# An antibody Fv against a Sphingomonas MarR regulator

A tryptophan on a strand of the target, followed immediately by a second in a loop, is the landmark of this site. The target is a MarR family transcriptional regulator from Sphingomonas, and the binder is an antibody Fv. Every structure and binding outcome here is a computational prediction; none comes from an assay.

Target sequence: MYDDRQRRRDFVPAELLTDPAWDILLWVFIETEHGRRVTSLEAAVAAGVTNDIGLRWISALRKAGLVMPWWADDDSDAYVMLSDTGYRGMQRYLQPDA

Starting Fv: VH: EVQLVESGGGLIQPGGSLRLSCAASGLDIGRYFMSWVRQAPGKGLEWVSVIDLYGGIYYADSVKGRFTISRDNSKNTLYLQMNSLRAEDTAVYYCARFDLNTSSWGQGTLVTVSS VL: DIQMTQSPSSLSASVGDRVTITCQASQDKELVFNWYQQKPGKAPKLLIYDTYNLQTGVPSRFSGSGSGTDFTFTISSLQPEDIATYYCQQGGSPPETFGQGTRLEIK

Here is the predicted structure of the unmutated complex.
Amino acid sequence: MYDDRQRRRDFVPAELLTDPAWDILLWVFIETEHGRRVTSLEAAVAAGVTNDIGLRWISALRKAGLVMPWWADDDSDAYVMLSDTGYRGMQRYLQPDA
Amino acid sequence: EVQLVESGGGLIQPGGSLRLSCAASGLDIGRYFMSWVRQAPGKGLEWVSVIDLYGGIYYADSVKGRFTISRDNSKNTLYLQMNSLRAEDTAVYYCARFDLNTSSWGQGTLVTVSS
Amino acid sequence: DIQMTQSPSSLSASVGDRVTITCQASQDKELVFNWYQQKPGKAPKLLIYDTYNLQTGVPSRFSGSGSGTDFTFTISSLQPEDIATYYCQQGGSPPETFGQGTRLEIK
Repeated sequence: MYDDRQRRRDFVPAELLTDPAWDILLWVFIETEHGRRVTSLEAAVAAGVTNDIGLRWISALRKAGLVMPWWADDDSDAYVMLSDTGYRGMQRYLQPDA
Repeated sequence: EVQLVESGGGLIQPGGSLRLSCAASGLDIGRYFMSWVRQAPGKGLEWVSVIDLYGGIYYADSVKGRFTISRDNSKNTLYLQMNSLRAEDTAVYYCARFDLNTSSWGQGTLVTVSS
Repeated sequence: DIQMTQSPSSLSASVGDRVTITCQASQDKELVFNWYQQKPGKAPKLLIYDTYNLQTGVPSRFSGSGSGTDFTFTISSLQPEDIATYYCQQGGSPPETFGQGTRLEIK
């Protein structure tokens, strides 16, 4: 657990090394690898938090440059996507030394 | 280093067709939103089309029904099929990848639609 | 489609002046709002991403601000190499539209 959290510091600011922020990043990465979109509501569910709390974590991850919104046609809720920084960070963390 | 290289531009008569290609290296085009942006001589940037990593496809109103964006992930290449070309389609066409904190652009390929 | 209305269309200023360019989005969404610089014969270059953030390698005299539908790009002290056309752009909803551009010249 501690070693895993230290490797996350390579690309995630320390103030975002929390279970909900990490769970959001991980879920968005997993779904992206399977070609599926994740809404803000789905990300909050995956992180085990209320919608309001999930949106606050998503906003913080966006300010850290790790996620971004994507508004598809006619949607009332944005998708949450990894930025290149977020995607590459997750890829290196989950598949080190390929 | 990311490189995007457009090709397929040229001179064509109104009503004709052209297919633009954008060969990518240094990134996997299947993992990003890939776009075509054009710029008429002396004019501003105009978004033409985007294909997302989930297969969503979007067009500017000015090209809907005439242009088709596609990609071939095995060749790491983005395409723009342009049909029923008009004089107002004359522009440099850029292939671009947009991300939150980076963008990558090709050098552009000139399409001239003239009698 | 989200329209981006950029102002002014051209601007002339002296070296050392503070330069301000504004852009308005047609819809109030959580957009990713960016500023690009383009010099003649070159592809556009990203300067400011997501309203506030300076791209790596971009001088600190460039800045961005705004919220909702109203966004501002500022050069705190104009330099000769800043002669270019500047574009605002939204990146959070397809198609990712550009403002019409602001041509910046030195007096």

Binder residues are marked HC (heavy chain) or LC (light chain) and numbered sequentially along each chain; unmarked residues are the target's. The tryptophans are W70 and W71. Nearby strands supply M68, P69 and M81, while R37, R62 and D84 add charge. Each design is compared with the parent, the best design so far.

## Around the tryptophan pair

The first design, LC E30->Q + LC S93->T, is compared with the starting Fv, and its predicted binding is judged equivalent. Neutral glutamine gives up glutamate's salt bridge with R62 and its backbone hydrogen bond to W71, but bonds to R62 through its own backbone. Threonine keeps serine's packing and hydrogen bond with W71. The salt bridge appears dispensable here, and the parent stays.

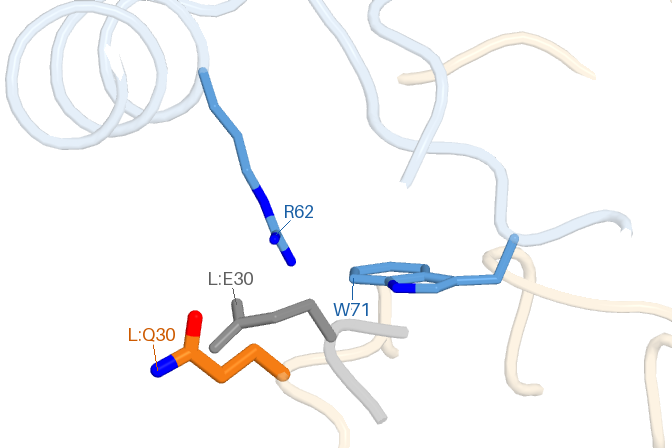
LC E30->Q beside R62 and W71, with the old side chain gray, the new one orange and the target's residues blue. The close-ups each come from a single predicted structure, whose polar contacts are dashed; the text goes by what most predictions agree on, which may be fewer bonds.

The design HC G56->S + HC F98->L + LC G91->F + LC P94->K gives a predicted affinity gain. Two glycines that only graze the target become working side chains: HC S56 hydrogen-bonds to R37, and LC F91 packs against the nonpolar M68. HC position 98 has no lasting contact either way, and LC K94 largely loses proline's packing on W70. The LC E30 salt bridge and LC S93 hydrogen bond also go. The filled glycine positions plausibly outweigh these losses, though neither is tested alone. All four substitutions enter the new parent.

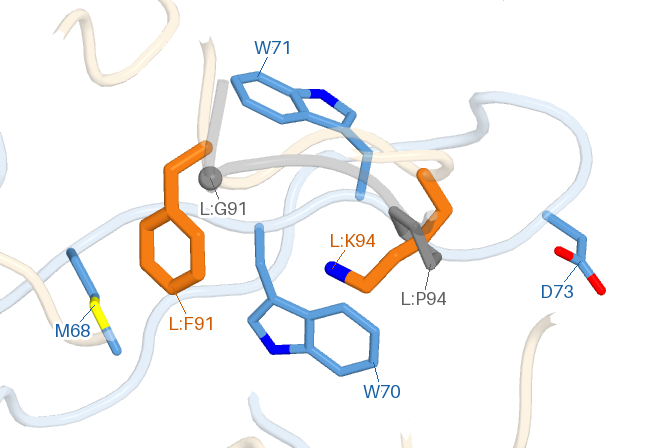
LC P94->K and LC G91->F with M68, W70, W71 and D73.

What HC Y54->F + LC E96->L does to predicted binding is essentially nothing. Without its hydroxyl, the HC ring still lies against G35, R36 and R37, exchanging W70 for T32 and M81. This suggests that the ring matters more than the hydroxyl. LC position 96 makes no consistent contact in either form. The parent is kept.

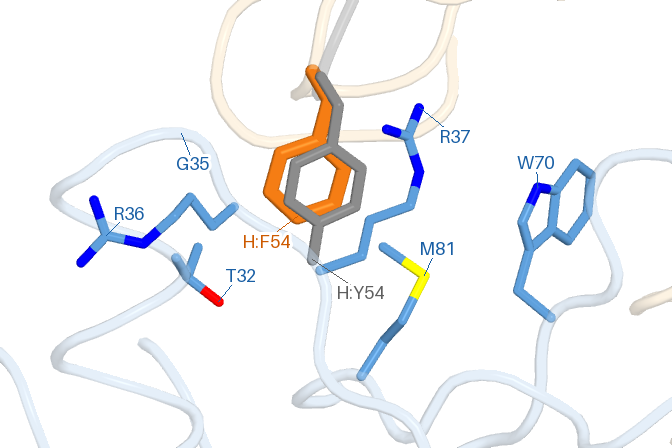
HC Y54->F with T32, G35, R36, R37, W70 and M81.

For HC Y58->F + LC G92->Y, predicted affinity is compromised. HC F58 loses tyrosine's contact with D73. LC Y92 packs on P69, but glycine's backbone-to-backbone hydrogen bond with W71 disappears. Either loss could be responsible, and new contacts from HC F33, D52 and Y54 do not rescue the design.

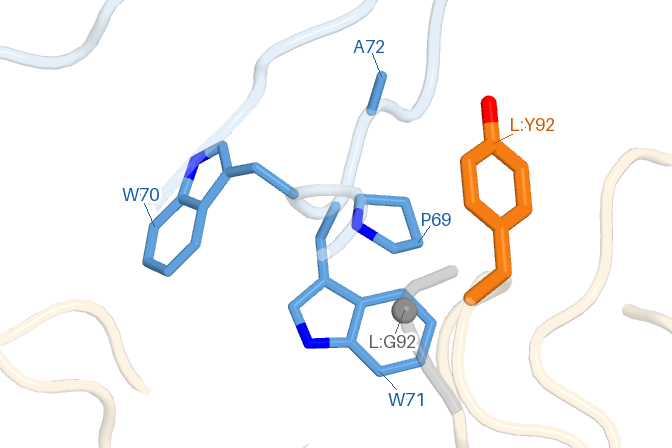
LC G92->Y with P69, W70, W71 and A72.

## The heavy-chain loops, from R37 to D84

HC S56->R + HC L100->P + LC E30->A + LC V32->P makes predicted binding far weaker. The complex cannot be modelled reliably, so only the old contacts can guide us. Arginine replaces a hydrogen-bond partner of R37 with a like charge. The prolines constrain the backbone where HC L100 rests on G65, M68 and S83 and where LC V32 rests on P69. The substitutions cannot be separated, and all are dropped.

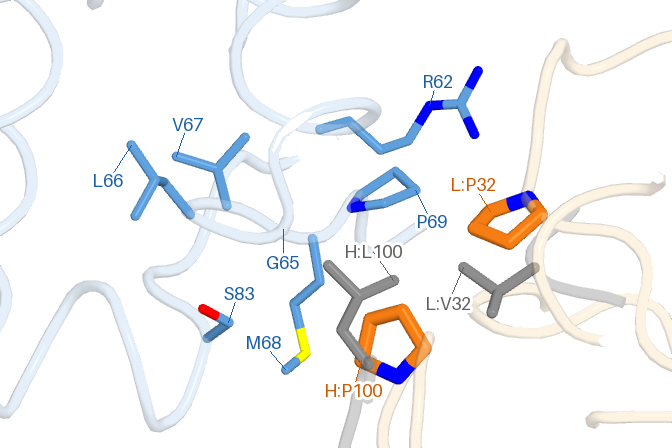
HC L100->P and LC V32->P with R62, G65, M68, P69 and S83.

With HC R31->K + HC F33->V + HC D52->L in place, predicted binding is far weaker than for the parent. Again no dependable binding arrangement emerges. In the parent, HC R31 engages E33 and Y87, HC F33 covers W70 and M81, and HC D52 pairs with R37. Leucine cannot replace that salt bridge, but disturbing all these sites together may be the problem.

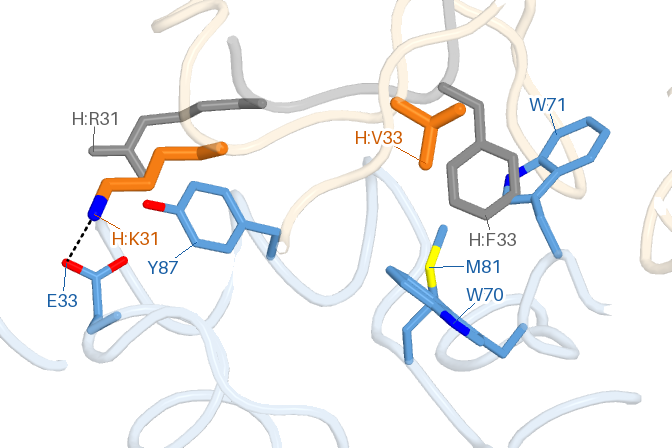
HC R31->K and HC F33->V with E33, W70, W71, M81 and Y87.

When HC Y32->T + HC L100->P is set against the parent, its predicted binding is judged worse. The short threonine loses tyrosine's hydrogen bonds to D84 and R88. Proline retains only M68 among leucine's partners, and neighbouring HC D99 lets go of S83 and D84. HC R97 gains a salt bridge with D84, which apparently cannot make up for this unravelling.

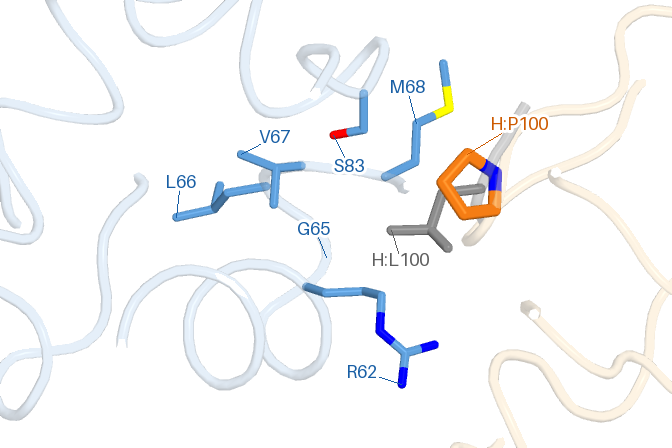
HC L100->P with R62, G65, M68 and S83.

The design HC F33->P + HC L53->R + HC Y54->F brings a gain in predicted affinity. Proline's compact ring preserves the packing on W70 and M81. HC R53 trades leucine's M81 contact for packing on T32 and Y87 and a salt bridge with E33, which HC R31 relinquishes. HC F54 stays against G35 to R37, while HC V50 and D52 gain tryptophan contacts. Since HC F54 appeared earlier in a neutral design, the other two substitutions are likelier contributors. All three are carried forward.

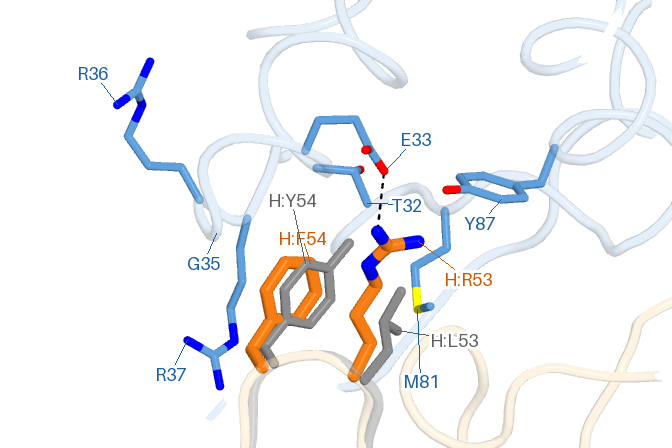
HC Y54->F and HC L53->R with T32, E33, R37, M81 and Y87.

The predicted effect of HC Y58->F + HC T102->N is to improve binding. HC position 58 now packs on W71 with or without its hydroxyl. Asparagine's longer, polar side chain turns threonine's glancing contact with D84 into a hydrogen bond, a plausible source of the gain, although HC R97 loses its salt bridge there. HC F58 also featured in a weaker design, so context matters. This becomes the parent.

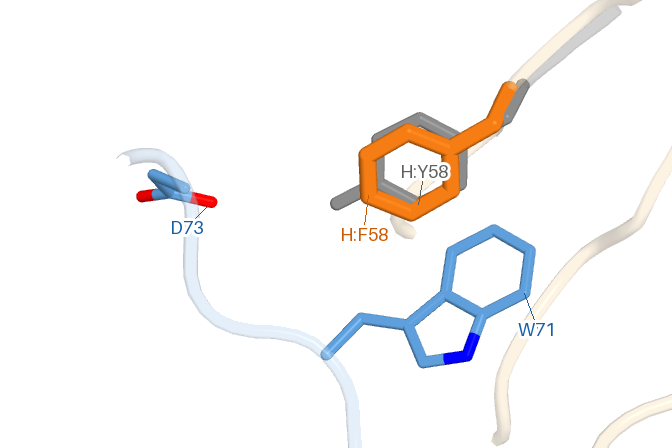
HC Y58->F with W71 and D73.

Predicted affinity for HC Y32->H + HC P33->N + HC L100->Y + LC E96->I is severely compromised. Histidine scarcely reaches D84, losing tyrosine's hydrogen bond, and the polar HC N33 keeps W70 but loses M81. HC Y100 preserves leucine's packing and adds a hydrogen bond to the R62 backbone, while LC I96 still touches W71. HC W47 and L98 lose their tryptophan contacts. Those losses probably dominate, and the parent stands.

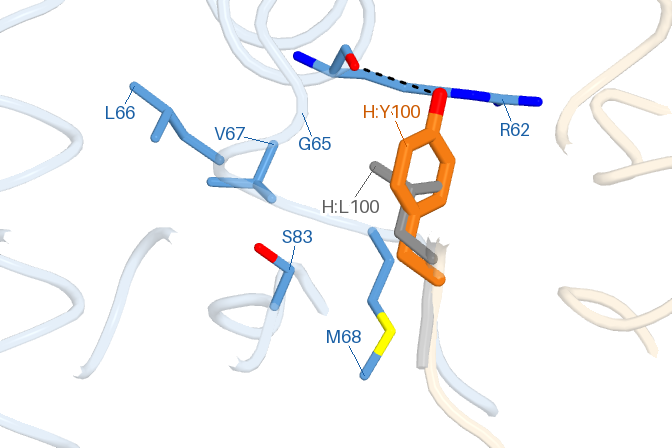
HC L100->Y with R62, G65, M68 and S83.

## The light-chain rim and CDR-H1

HC D28->P + LC Y52->D + LC E96->L makes predicted binding no different. HC position 28 stays clear of the target, and LC L96 packs on W71 as glutamate does. LC D52 gains a salt bridge with K63, while LC E30 loses its packing on P69 and A78. An extra charge pair need not bring a net gain, and the parent is retained.

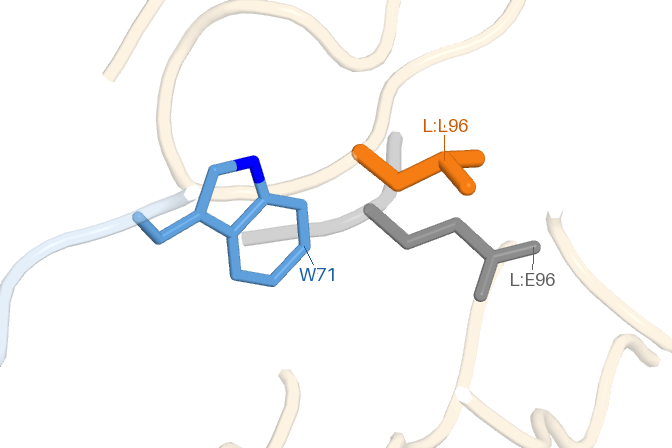
LC E96->L with W71.

With HC Y32->W + LC G92->R + LC P95->A in place, predicted binding is about the same as for the parent. Tryptophan exchanges the D84 hydrogen bond for broader packing across S83, D84 and Y87. LC R92 lies on W71 and hydrogen-bonds to the D74 backbone, while LC A95 gives up only a marginal contact. These gains may offset the loss of the HC D52 salt bridge and of HC W47 and V50 packing on W71. Nothing is carried forward.

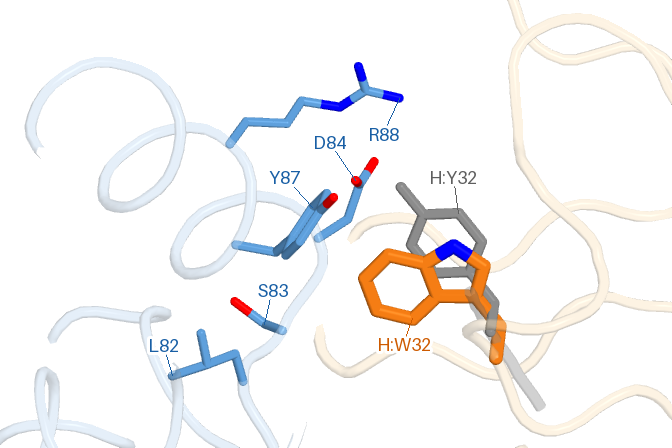
HC Y32->W with S83, D84, Y87 and R88.

Next to the parent, LC G92->Y + LC E96->L is judged worse in predicted binding. Tyrosine packs on P69 and makes a backbone hydrogen bond to W71, but LC E30 loses both P69 and its R62 salt bridge. LC L96 keeps the W71 contact and has appeared in neutral designs, so suspicion falls on LC Y92, now seen in two weaker ones. Its ring may crowd the area around P69.

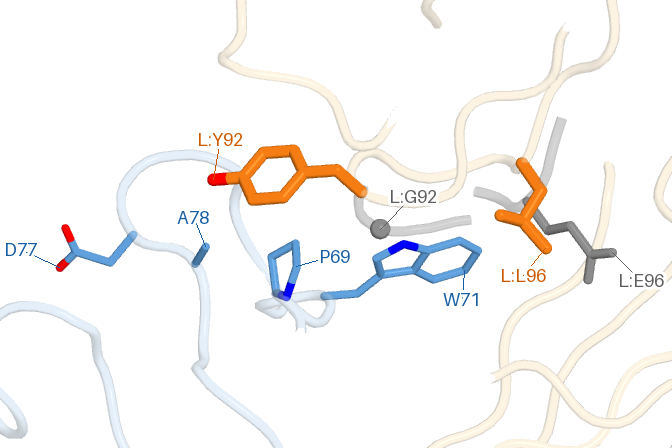
LC G92->Y and LC E96->L with P69, W71, D77 and A78.

The design LC V32->I + LC Y52->D gives a predicted affinity loss. The larger isoleucine touches R62 as well as P69, while LC E30 loses R62, P69 and A78. LC position 52 makes no lasting contact, so aspartate's earlier K63 salt bridge does not recur. The extra methyl group may displace LC E30, though it is not tested alone.

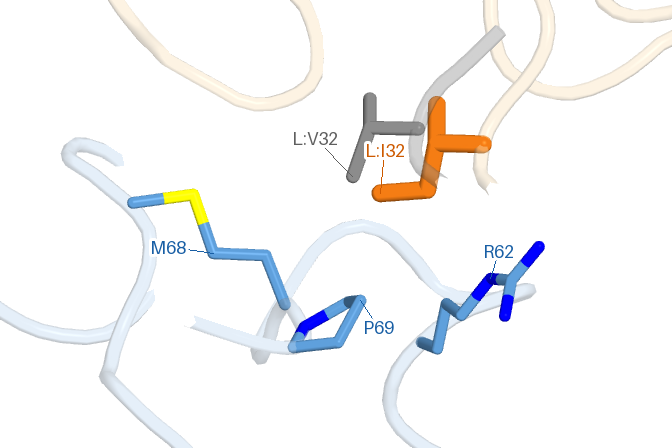
LC V32->I with R62, M68 and P69.

What HC P33->G + HC S56->N + LC E30->P + LC G92->V does to predicted binding is reduce it sharply. Glycine abandons W70 and M81 for a backbone hydrogen bond to D84, and HC N56 loses the bond to R37. LC P30 touches W71 in place of R62, P69 and A78, while LC V92 packs on P69 and W70. The whole Fv shifts, and HC R31 and Y32 lose their Y87 packing and D84 hydrogen bond, respectively. The new contacts seem a poor exchange.

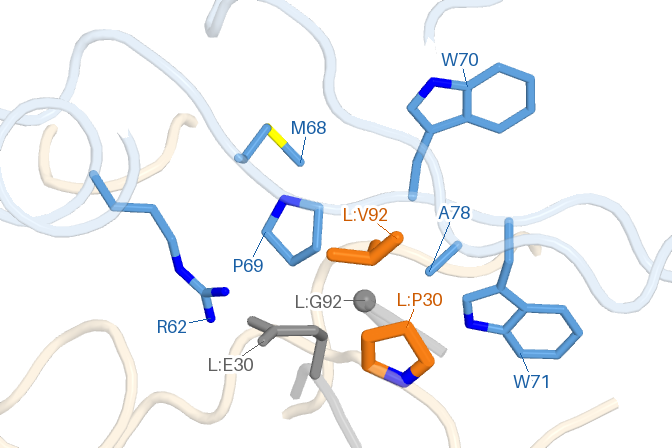
LC E30->P and LC G92->V with R62, P69, W70, W71 and A78.

## The whole interface

The best design is the one completed by HC Y58->F + HC T102->N. It also carries HC P33, R53, F54, S56 and L98, and LC F91 and K94. Its predicted binding is far better than that of the starting Fv, and its interface is modelled with confidence.

Final Fv: VH: EVQLVESGGGLIQPGGSLRLSCAASGLDIGRYPMSWVRQAPGKGLEWVSVIDRFGSIFYADSVKGRFTISRDNSKNTLYLQMNSLRAEDTAVYYCARLDLNNSSWGQGTLVTVSS VL: DIQMTQSPSSLSASVGDRVTITCQASQDKELVFNWYQQKPGKAPKLLIYDTYNLQTGVPSRFSGSGSGTDFTFTISSLQPEDIATYYCQQFGSKPETFGQGTRLEIK

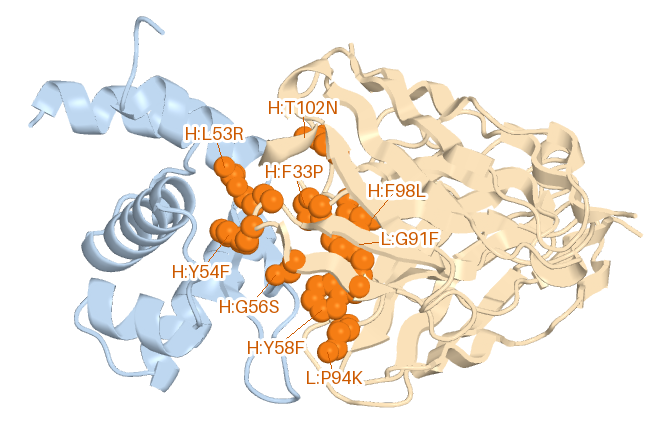
The final complex, with the target pale blue, the binder pale orange and side chains that differ from the start as orange spheres.

The predictions favor a largely nonpolar surface around W70, W71, M68 and M81, supplied by HC P33, W47, V50, F58, L98 and L100 and LC F91. HC position 33 works with proline or phenylalanine, both covering W70 and M81. HC position 54 suits an aromatic ring against G35 to R37.

At the edges, they favor complementary polar groups: HC D52 and the small S56 at R37, LC E30 and D50 at R62, and the long HC R53 reaching toward T32. D84 suits a large aromatic at HC position 32, a hydrogen-bond donor at HC 102 and the close approach of HC D99. Individual salt bridges can be lost without a net predicted penalty.

The predictions argue against smaller residues at HC 32, proline at HC 100, and added bulk near P69 from LC Y92 or I32, although a flexible arginine at LC 92 is tolerated. Because substitutions come in groups, these preferences are inferences. Above all, avoid stripping several established contacts at once.